Student: What is the target, and where does the binder sit on it?

Tutor: It is a DUF2958 domain-containing protein, possibly just one domain of it. The site is mostly loops, with a few strand residues alongside, and the binder is a 78-residue minibinder. All the complexes we discuss are computer models, so structures and binding outcomes alike are predictions rather than measurements.

Student: Here is the target sequence: MQLITDEIRRQLPPLYTTENTSDPVAWVKYFTPDSSWTWYAAEFDGQDTFFGLVQGLEEELGYFSLAELQQARGPSGLPIERDLHFQPTPLSQLRQRIRT

And here is the starting binder: MVKVEKEFKDGKYILTFTAIAKNGEDFIYEIVVDKNGEPEVVYSLPPYGSPDELSPKDAEEFKKAIQEAVEEARKLLQ

A model of the two together, with the target as the first chain:
Amino acid sequence: MQLITDEIRRQLPPLYTTENTSDPVAWVKYFTPDSSWTWYAAEFDGQDTFFGLVQGLEEELGYFSLAELQQARGPSGLPIERDLHFQPTPLSQLRQRIRT
Amino acid sequence: MVKVEKEFKDGKYILTFTAIAKNGEDFIYEIVVDKNGEPEVVYSLPPYGSPDELSPKDAEEFKKAIQEAVEEARKLLQ
């Protein structure tokens, strides 16, 4: 599956664009079909580096690589997919609020 | 509840995973494990849907079912 398209490139602002935004919007969701890892992208440098929300063992804002997502495999060996049903969503609404 | 079906055909395992999404619709993955043990999602309903469309309990069960079935298929293909 294609993780980046021309439409996505047009939607994602460059890195640091949301630096002064209290609640940036995630435009793209990537996920592992066979585990609980999820990436929400809010910014992209046009080539390889996203900024957004990463949910795995912990939940963190940070940078992640397109090339690494394209190479990564879940526990069963399945590639990362792009969630085609994801609607643009502010990051505050995506953060996990309940731990139990 | 997650339903798992397994078929062996043409040197590959065809694995079908079925559950009911939170909206009451079917949630389905078909995964093929090829002769080299490489898995691929070859069909999904909804197309490219995430297990997050299931309840938290069913999503966990669905992901575990995938891991277990794919691992079993790999061992059988060795």

How do they meet?

Tutor: The binder's third and fourth strands cover target Pro33, Gly77 and Leu78. The binder loop from Pro46 to Glu53 lies against target Met1, Lys29, Phe31, Leu84 and His85. Its helix runs along two target loops, Asp34 to Ser36 and Pro75 to Ser76. Each variant is compared with the baseline, the best design so far.

Student: What does D52H do in the binder's loop?

Tutor: It is expected to reduce affinity sharply. Binder Asp52 forms a salt bridge with target Lys29, and histidine lacks the negative charge for that pairing. This is a likely cause, though the variant has no reliable modelled pose from which to read new contacts.

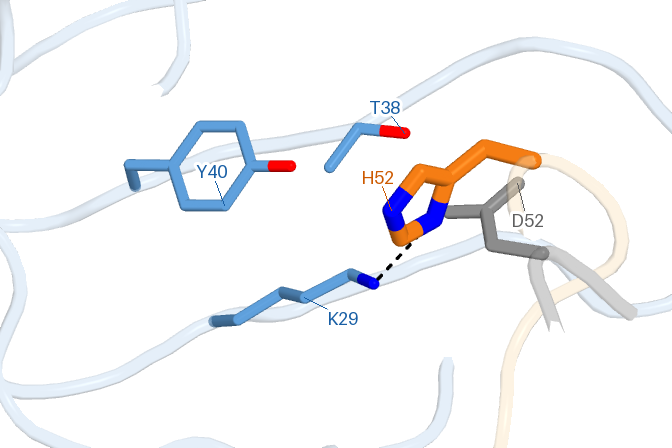
The D52H edit near target Lys29, Thr38 and Tyr40, with the old side chain in gray, the new one in orange and target residues in blue. Each close-up shows one of several predicted models, with close polar atoms joined by dashes; a bond that most other predictions lack is treated as absent in the text.

Student: What about P39F, on the fourth strand?

Tutor: Predicted affinity falls a long way. Binder Pro39 rests against target Gly77 and Leu78. A phenyl ring may be too bulky so close to the target's backbone, but that is a guess, because the variant's placement is uncertain.

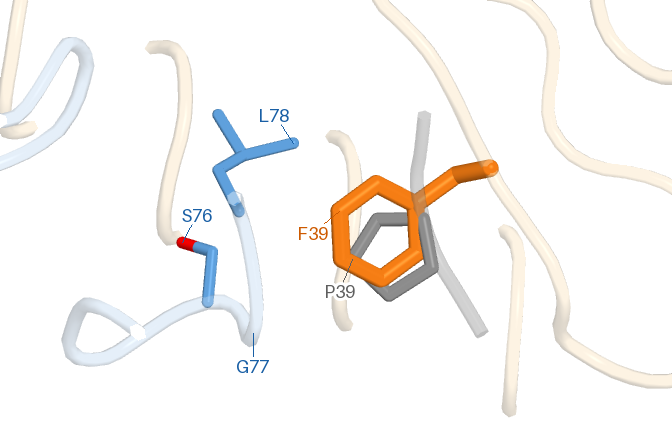
The P39F edit beside target Ser76, Gly77 and Leu78.

Student: And I66V with V70A, in the helix?

Tutor: Together they are expected to reduce affinity greatly. Binder Ile66 only grazes target Pro33, Asp34, Ser76 and Leu78, while Val70 leans on Ser76. Shortening both could leave a gap beneath the helix. No dependable pose emerges, and neither edit can be singled out. The starting design remains the baseline.

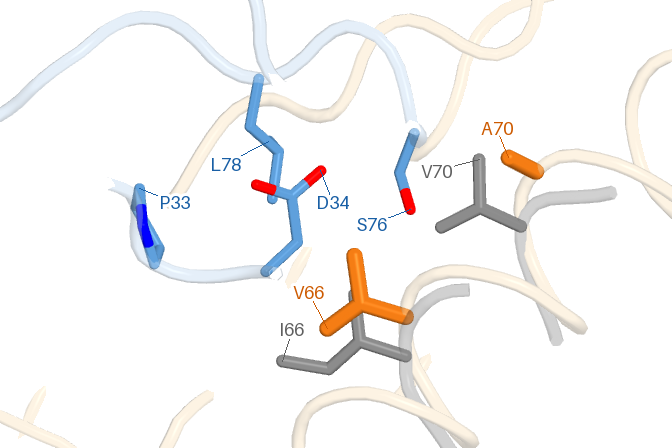
The I66V and V70A edits, with the variant laid onto the earlier design's pose, near target Pro33, Asp34, Ser76 and Leu78.

Student: How does P47E fare in the loop?

Tutor: It is expected to enhance affinity, and it joins the baseline. Binder residue 47 makes a backbone hydrogen bond to target His85 as either proline or glutamate, so the contacts don't explain the gain. Removing proline's ring might let the loop settle more comfortably.

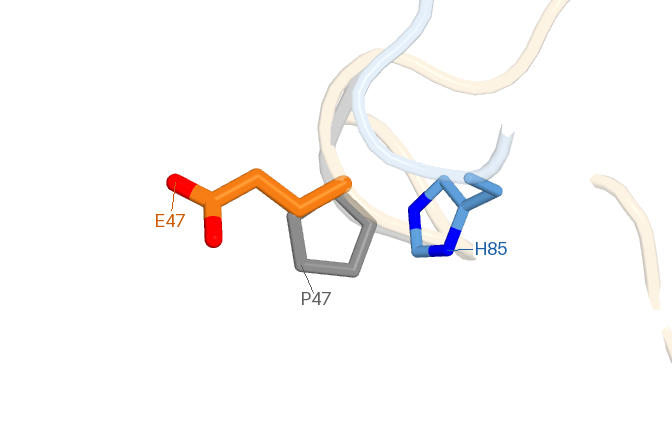
The P47E edit next to target His85.

Student: Suppose we combine G49R in the loop with I66L in the helix.

Tutor: The prediction is a large loss of affinity. Binder Gly49 only brushes target Phe31 and His85, whereas Arg49 presses against His85. Leu66 makes firmer contact with target Asp34 and Leu78 than isoleucine does. Binder Tyr29 and Tyr48 gain hydrogen bonds to target Glu81 and Leu84 respectively, while binder Lys63 stops packing against Asp34.

Added contacts, then, need not mean a better design. The loop may depend on glycine's flexibility, or leucine may shift the helix, and this pair cannot tell us which.

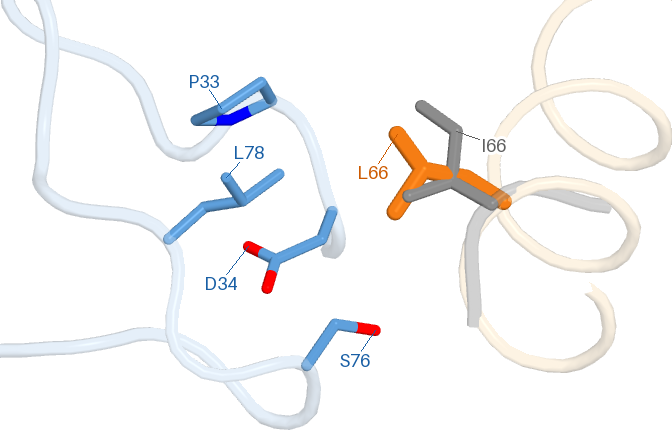
The I66L edit among target Pro33, Asp34, Ser76 and Leu78.

Student: What happens with M1G, K6M and K63Y together?

Tutor: This trio is expected to enhance affinity, so all three carry forward. Binder positions 1 and 6, at the chain's start and on the first strand, have no lasting target contact before or after. In the helix, Lys63 lies against target Asp34 and Ser35 and hydrogen-bonds to Ser36. Tyr63 spreads across the whole stretch from Pro33 to Ser36 and hydrogen-bonds to the backbone of Ser35.

Binder Val41 also gains contact with Pro33, and Ile66 with Asp34. A broad ring covering this loop is a plausible explanation, although the three edits are not separated here.

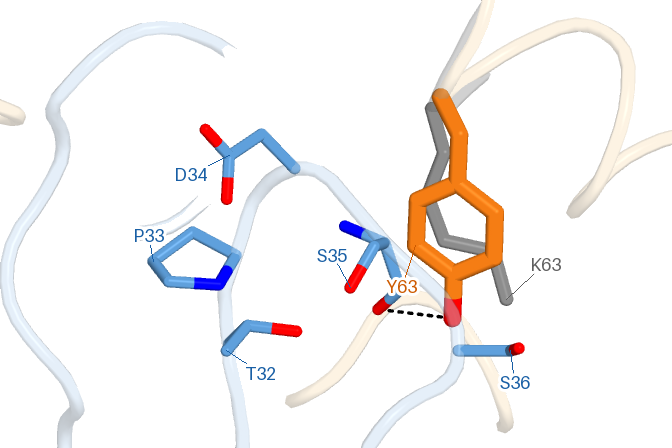
The K63Y edit along target Thr32, Pro33, Asp34, Ser35 and Ser36.

Student: What does P39A do on the fourth strand?

Tutor: Expected affinity is essentially unchanged, and the baseline keeps proline. Binder Ala39 just skims target Ser76, Gly77 and Leu78, giving up proline's closer packing at no evident cost. Taken with the phenylalanine result, this suggests that being small matters more here than touching closely.

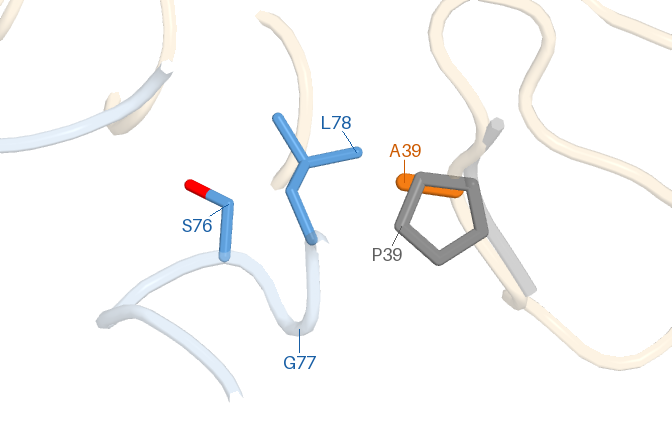
The P39A edit facing target Ser76, Gly77 and Leu78.

Student: And D52W in the loop?

Tutor: It is expected to reduce affinity severely. Binder Trp52 lies against target Ser36, but the salt bridge to Lys29 is gone, and binder Gln67 loses contact with target Pro75. The edit does remove a negative charge near target Asp83, yet that apparently cannot compensate. Both histidine and tryptophan fare badly here, which points to the value of the Lys29 pairing.

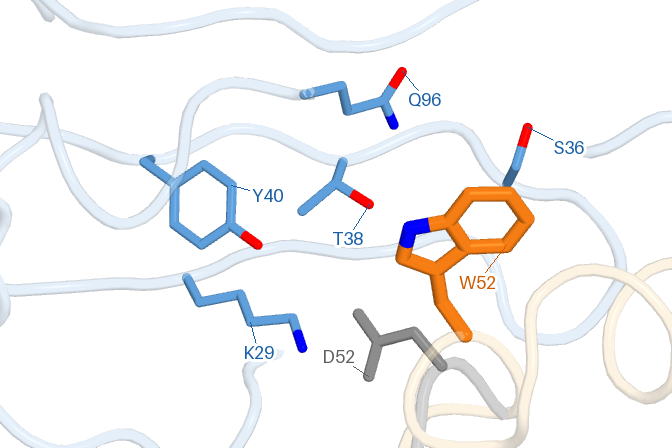
The D52W edit with target Lys29, Ser36, Thr38, Tyr40 and Gln96.

Student: How about Y63Q in the helix?

Tutor: Affinity is predicted to drop. Binder Gln63 keeps the hydrogen bond to the backbone of target Ser35 and still touches Asp34 and Ser35, but it no longer covers Pro33 or Ser36. Binder Ile66 loses Asp34, while Ser50 gains a hydrogen bond to target Lys29. Since the Ser35 bond survives, tyrosine's advantage probably comes from its wider surface.

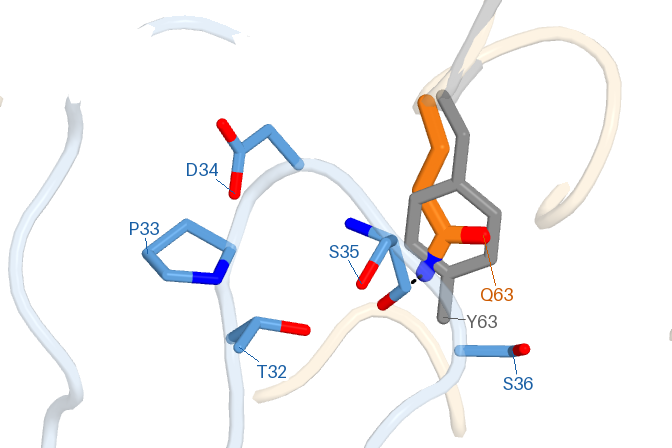
The Y63Q edit along target residues Thr32 to Ser36.

Student: What about Y29T on the third strand, paired with Y48L in the loop?

Tutor: That pair is expected to reduce affinity substantially. Binder Tyr29 packs against target Pro33, which the shorter threonine fails to reach. Leu48 retains tyrosine's contacts with target Met1 and Leu84 and adds Glu81. Binder Ser50 hydrogen-bonds to target Lys29, and binder Glu53 is no longer close to the like charge of Asp83. Aromatic rings stack well on proline, so uncovering Pro33 is a reasonable suspect, but either edit could be responsible.

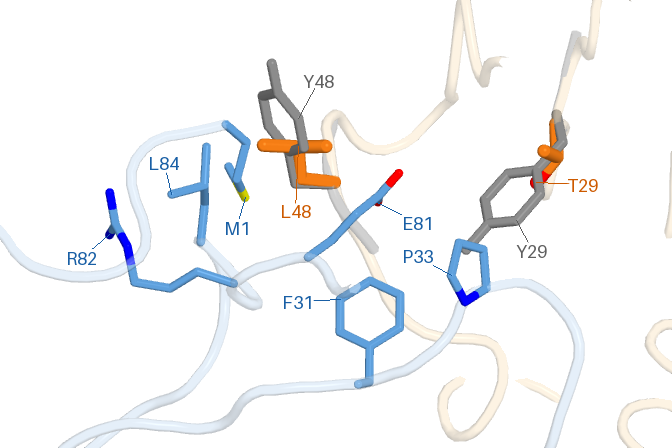
The Y48L and Y29T edits with target Met1, Phe31, Pro33, Glu81, Arg82 and Leu84.

Student: What comes of Y63N in the helix?

Tutor: A steep fall in expected affinity. Binder Asn63 touches target Asp34 and Ser35 and hydrogen-bonds to Ser36, but leaves Pro33. Nearby, binder Gln67 loses both its hydrogen bond to the Asp34 backbone and its contact with Pro75. Binder Ser50 gains a bond to target Lys29, and Pro51 meets Pro33. Asparagine is shorter than glutamine and fares worse, perhaps because the helix seats differently without a long side chain here.

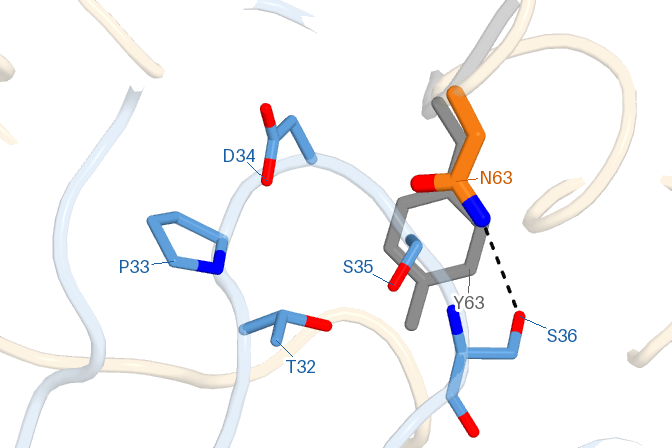
The Y63N edit beside target residues Thr32 to Ser36.

Student: And V41I with L45K, both on the fourth strand?

Tutor: They are expected to enhance affinity, and both enter the baseline. Binder Ile41 touches target Pro33 and Leu78, as valine does, and its extra carbon may fill that hydrophobic patch better. Position 45 makes no persistent target contact as leucine or lysine, though an indirect contribution is possible. Binder Tyr63 loses its hydrogen bond to Ser35, another hint that this bond is dispensable.

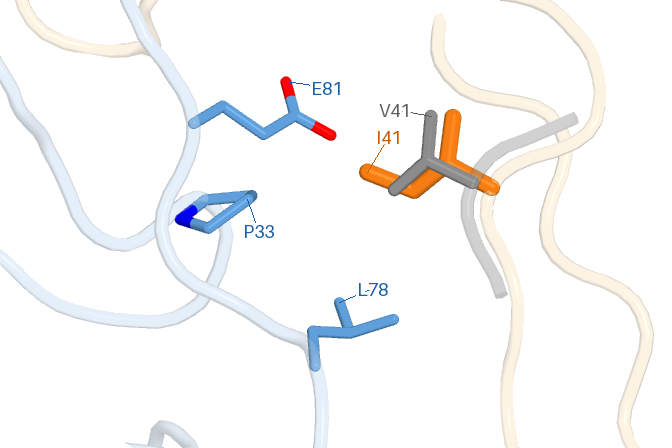
The V41I edit near target Pro33, Leu78 and Glu81.

Student: What if that position then takes I41R?

Tutor: Predicted affinity stays about level, so isoleucine remains. Binder Arg41 gives up target Pro33 and Leu78, instead lying against Glu81 and forming a salt bridge with it. The charge pair seems to make up for the lost hydrophobic packing, giving this position two workable chemistries.

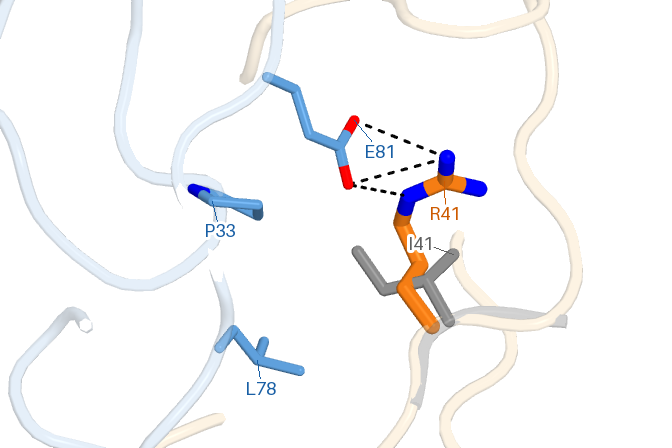
The I41R edit with target Pro33, Leu78 and Glu81.

Student: How do G49S in the loop and Y63F in the helix fare together?

Tutor: They are expected to reduce affinity heavily. Binder Ser49, like glycine, has only glancing contact with target Phe31 and His85. Phe63 still covers target Asp34 to Ser36 but misses Pro33, and binder Gln67 loses its bond to the Asp34 backbone. The loop's contacts change too: binder Ser50 bonds to target Lys29, Pro51 meets Pro33, and Asp52 and Glu53 no longer sit near Asp83.

Both variants that replace Gly49 do poorly, but each carries a second edit. We cannot separate the loss of glycine from the loss of tyrosine's hydroxyl.

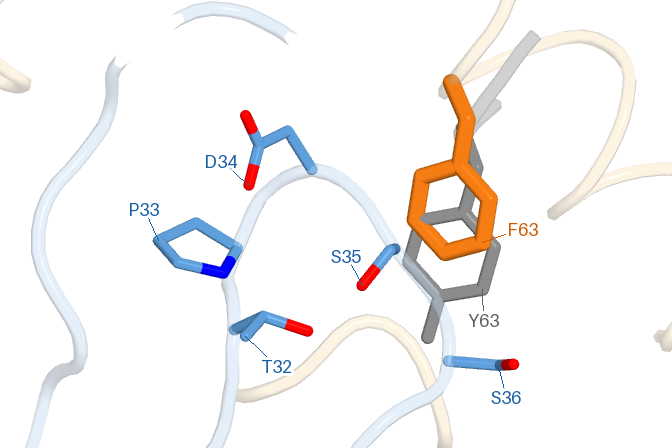
The Y63F edit against target residues Thr32 to Ser36.

Student: What about Y29E, Y48D and Y63F, across strand, loop and helix?

Tutor: Expected affinity is far lower. Binder Glu29 makes no stable target contact, and Phe63 keeps Asp34 to Ser36, so both positions let go of target Pro33. Binder Asp48 keeps target Leu84, but loses tyrosine's packing on Met1 and Glu81 and brings a negative charge close to Glu81.

Binder Pro46 also loses target His85. Ser50 again bonds to Lys29, and the loop's Asp52 and Glu53 are clear of Asp83. Lost aromatic packing and new repulsion could both contribute, in unknown shares.

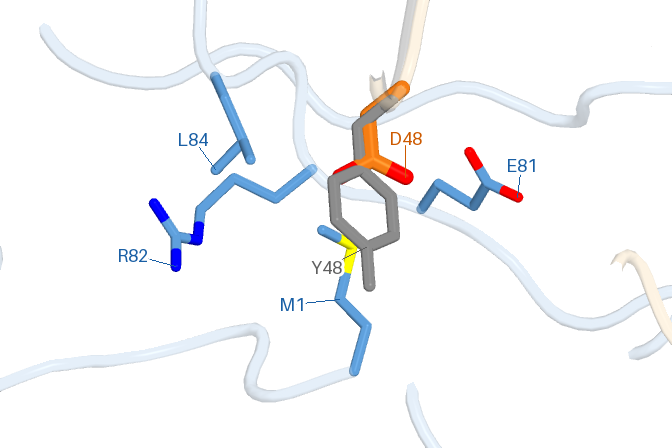
The Y48D edit among target Met1, Glu81, Arg82 and Leu84.

Student: What does V70I do in the helix?

Tutor: It makes no appreciable difference to predicted affinity, and valine stays. Either binder side chain rests on target Ser76, and the added carbon finds no new partner.

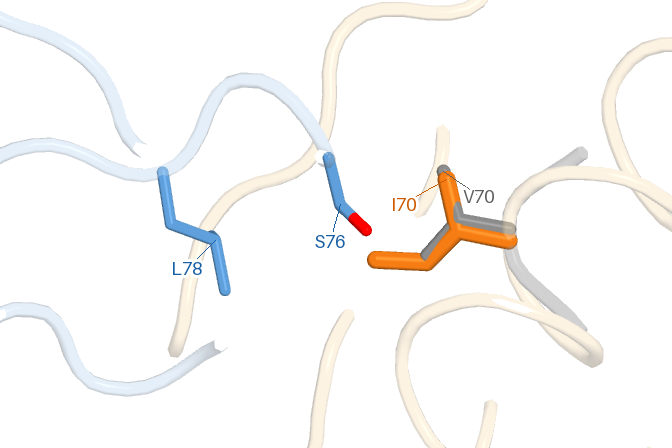
The V70I edit near target Ser76 and Leu78.

Student: And P39A, on the current baseline?

Tutor: Once more, expected affinity holds steady, so proline is retained. Binder Ala39 trades packing on target Gly77 and Leu78 for light contact with those two and Ser76. The tolerance for alanine holds even with isoleucine at nearby position 41.

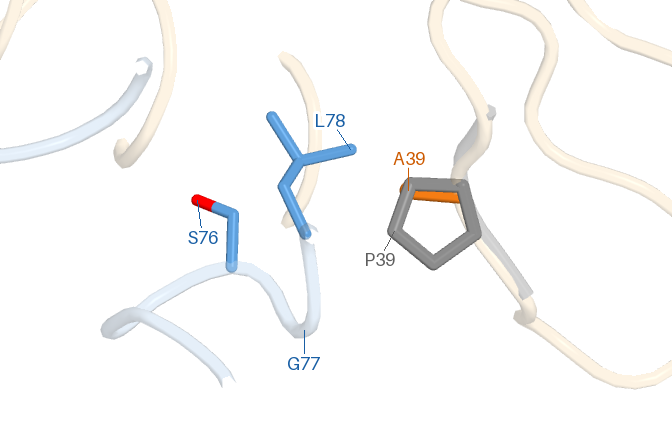
The P39A edit alongside target Ser76, Gly77 and Leu78.

Student: Which design is best overall?

Tutor: The one carrying M1G, K6M, V41I, L45K, P47E and K63Y. It is expected to enhance affinity greatly over the start, and its interface is modelled with confidence.

Its sequence is: GVKVEMEFKDGKYILTFTAIAKNGEDFIYEIVVDKNGEPEIVYSKPEYGSPDELSPKDAEEFYKAIQEAVEEARKLLQ

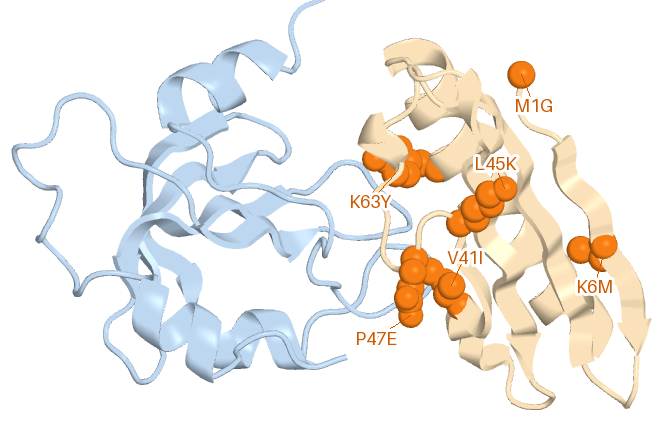
The whole final complex, with the target in pale blue, the binder in pale orange and side chains that differ from the start as orange spheres.

Student: So what does this target want from a binder?

Tutor: The predictions favor an aspartate at binder position 52, paired with target Lys29, and a tyrosine at 63, spanning target Pro33 to Ser36. On the fourth strand they favor a small residue at 39, and at 41 either isoleucine against Pro33 and Leu78 or arginine reaching Glu81. Glutamate is preferred over proline at 47, where the backbone bonds to His85, and valine or isoleucine suits 70.

They also favor keeping binder Tyr29 on target Pro33, Tyr48 against Met1 and Leu84, and Gly49 and Ile66 as they are, though that evidence comes only from combined edits. Binder Gln67 and Arg74 hydrogen-bond to the backbones of target Asp34 and Ser76, but are never varied.

The changes to avoid, by these predictions, are a bulky ring at 39, losing the acid at 52, a smaller polar side chain at 63 and, more tentatively, an acid at 48 beside target Glu81.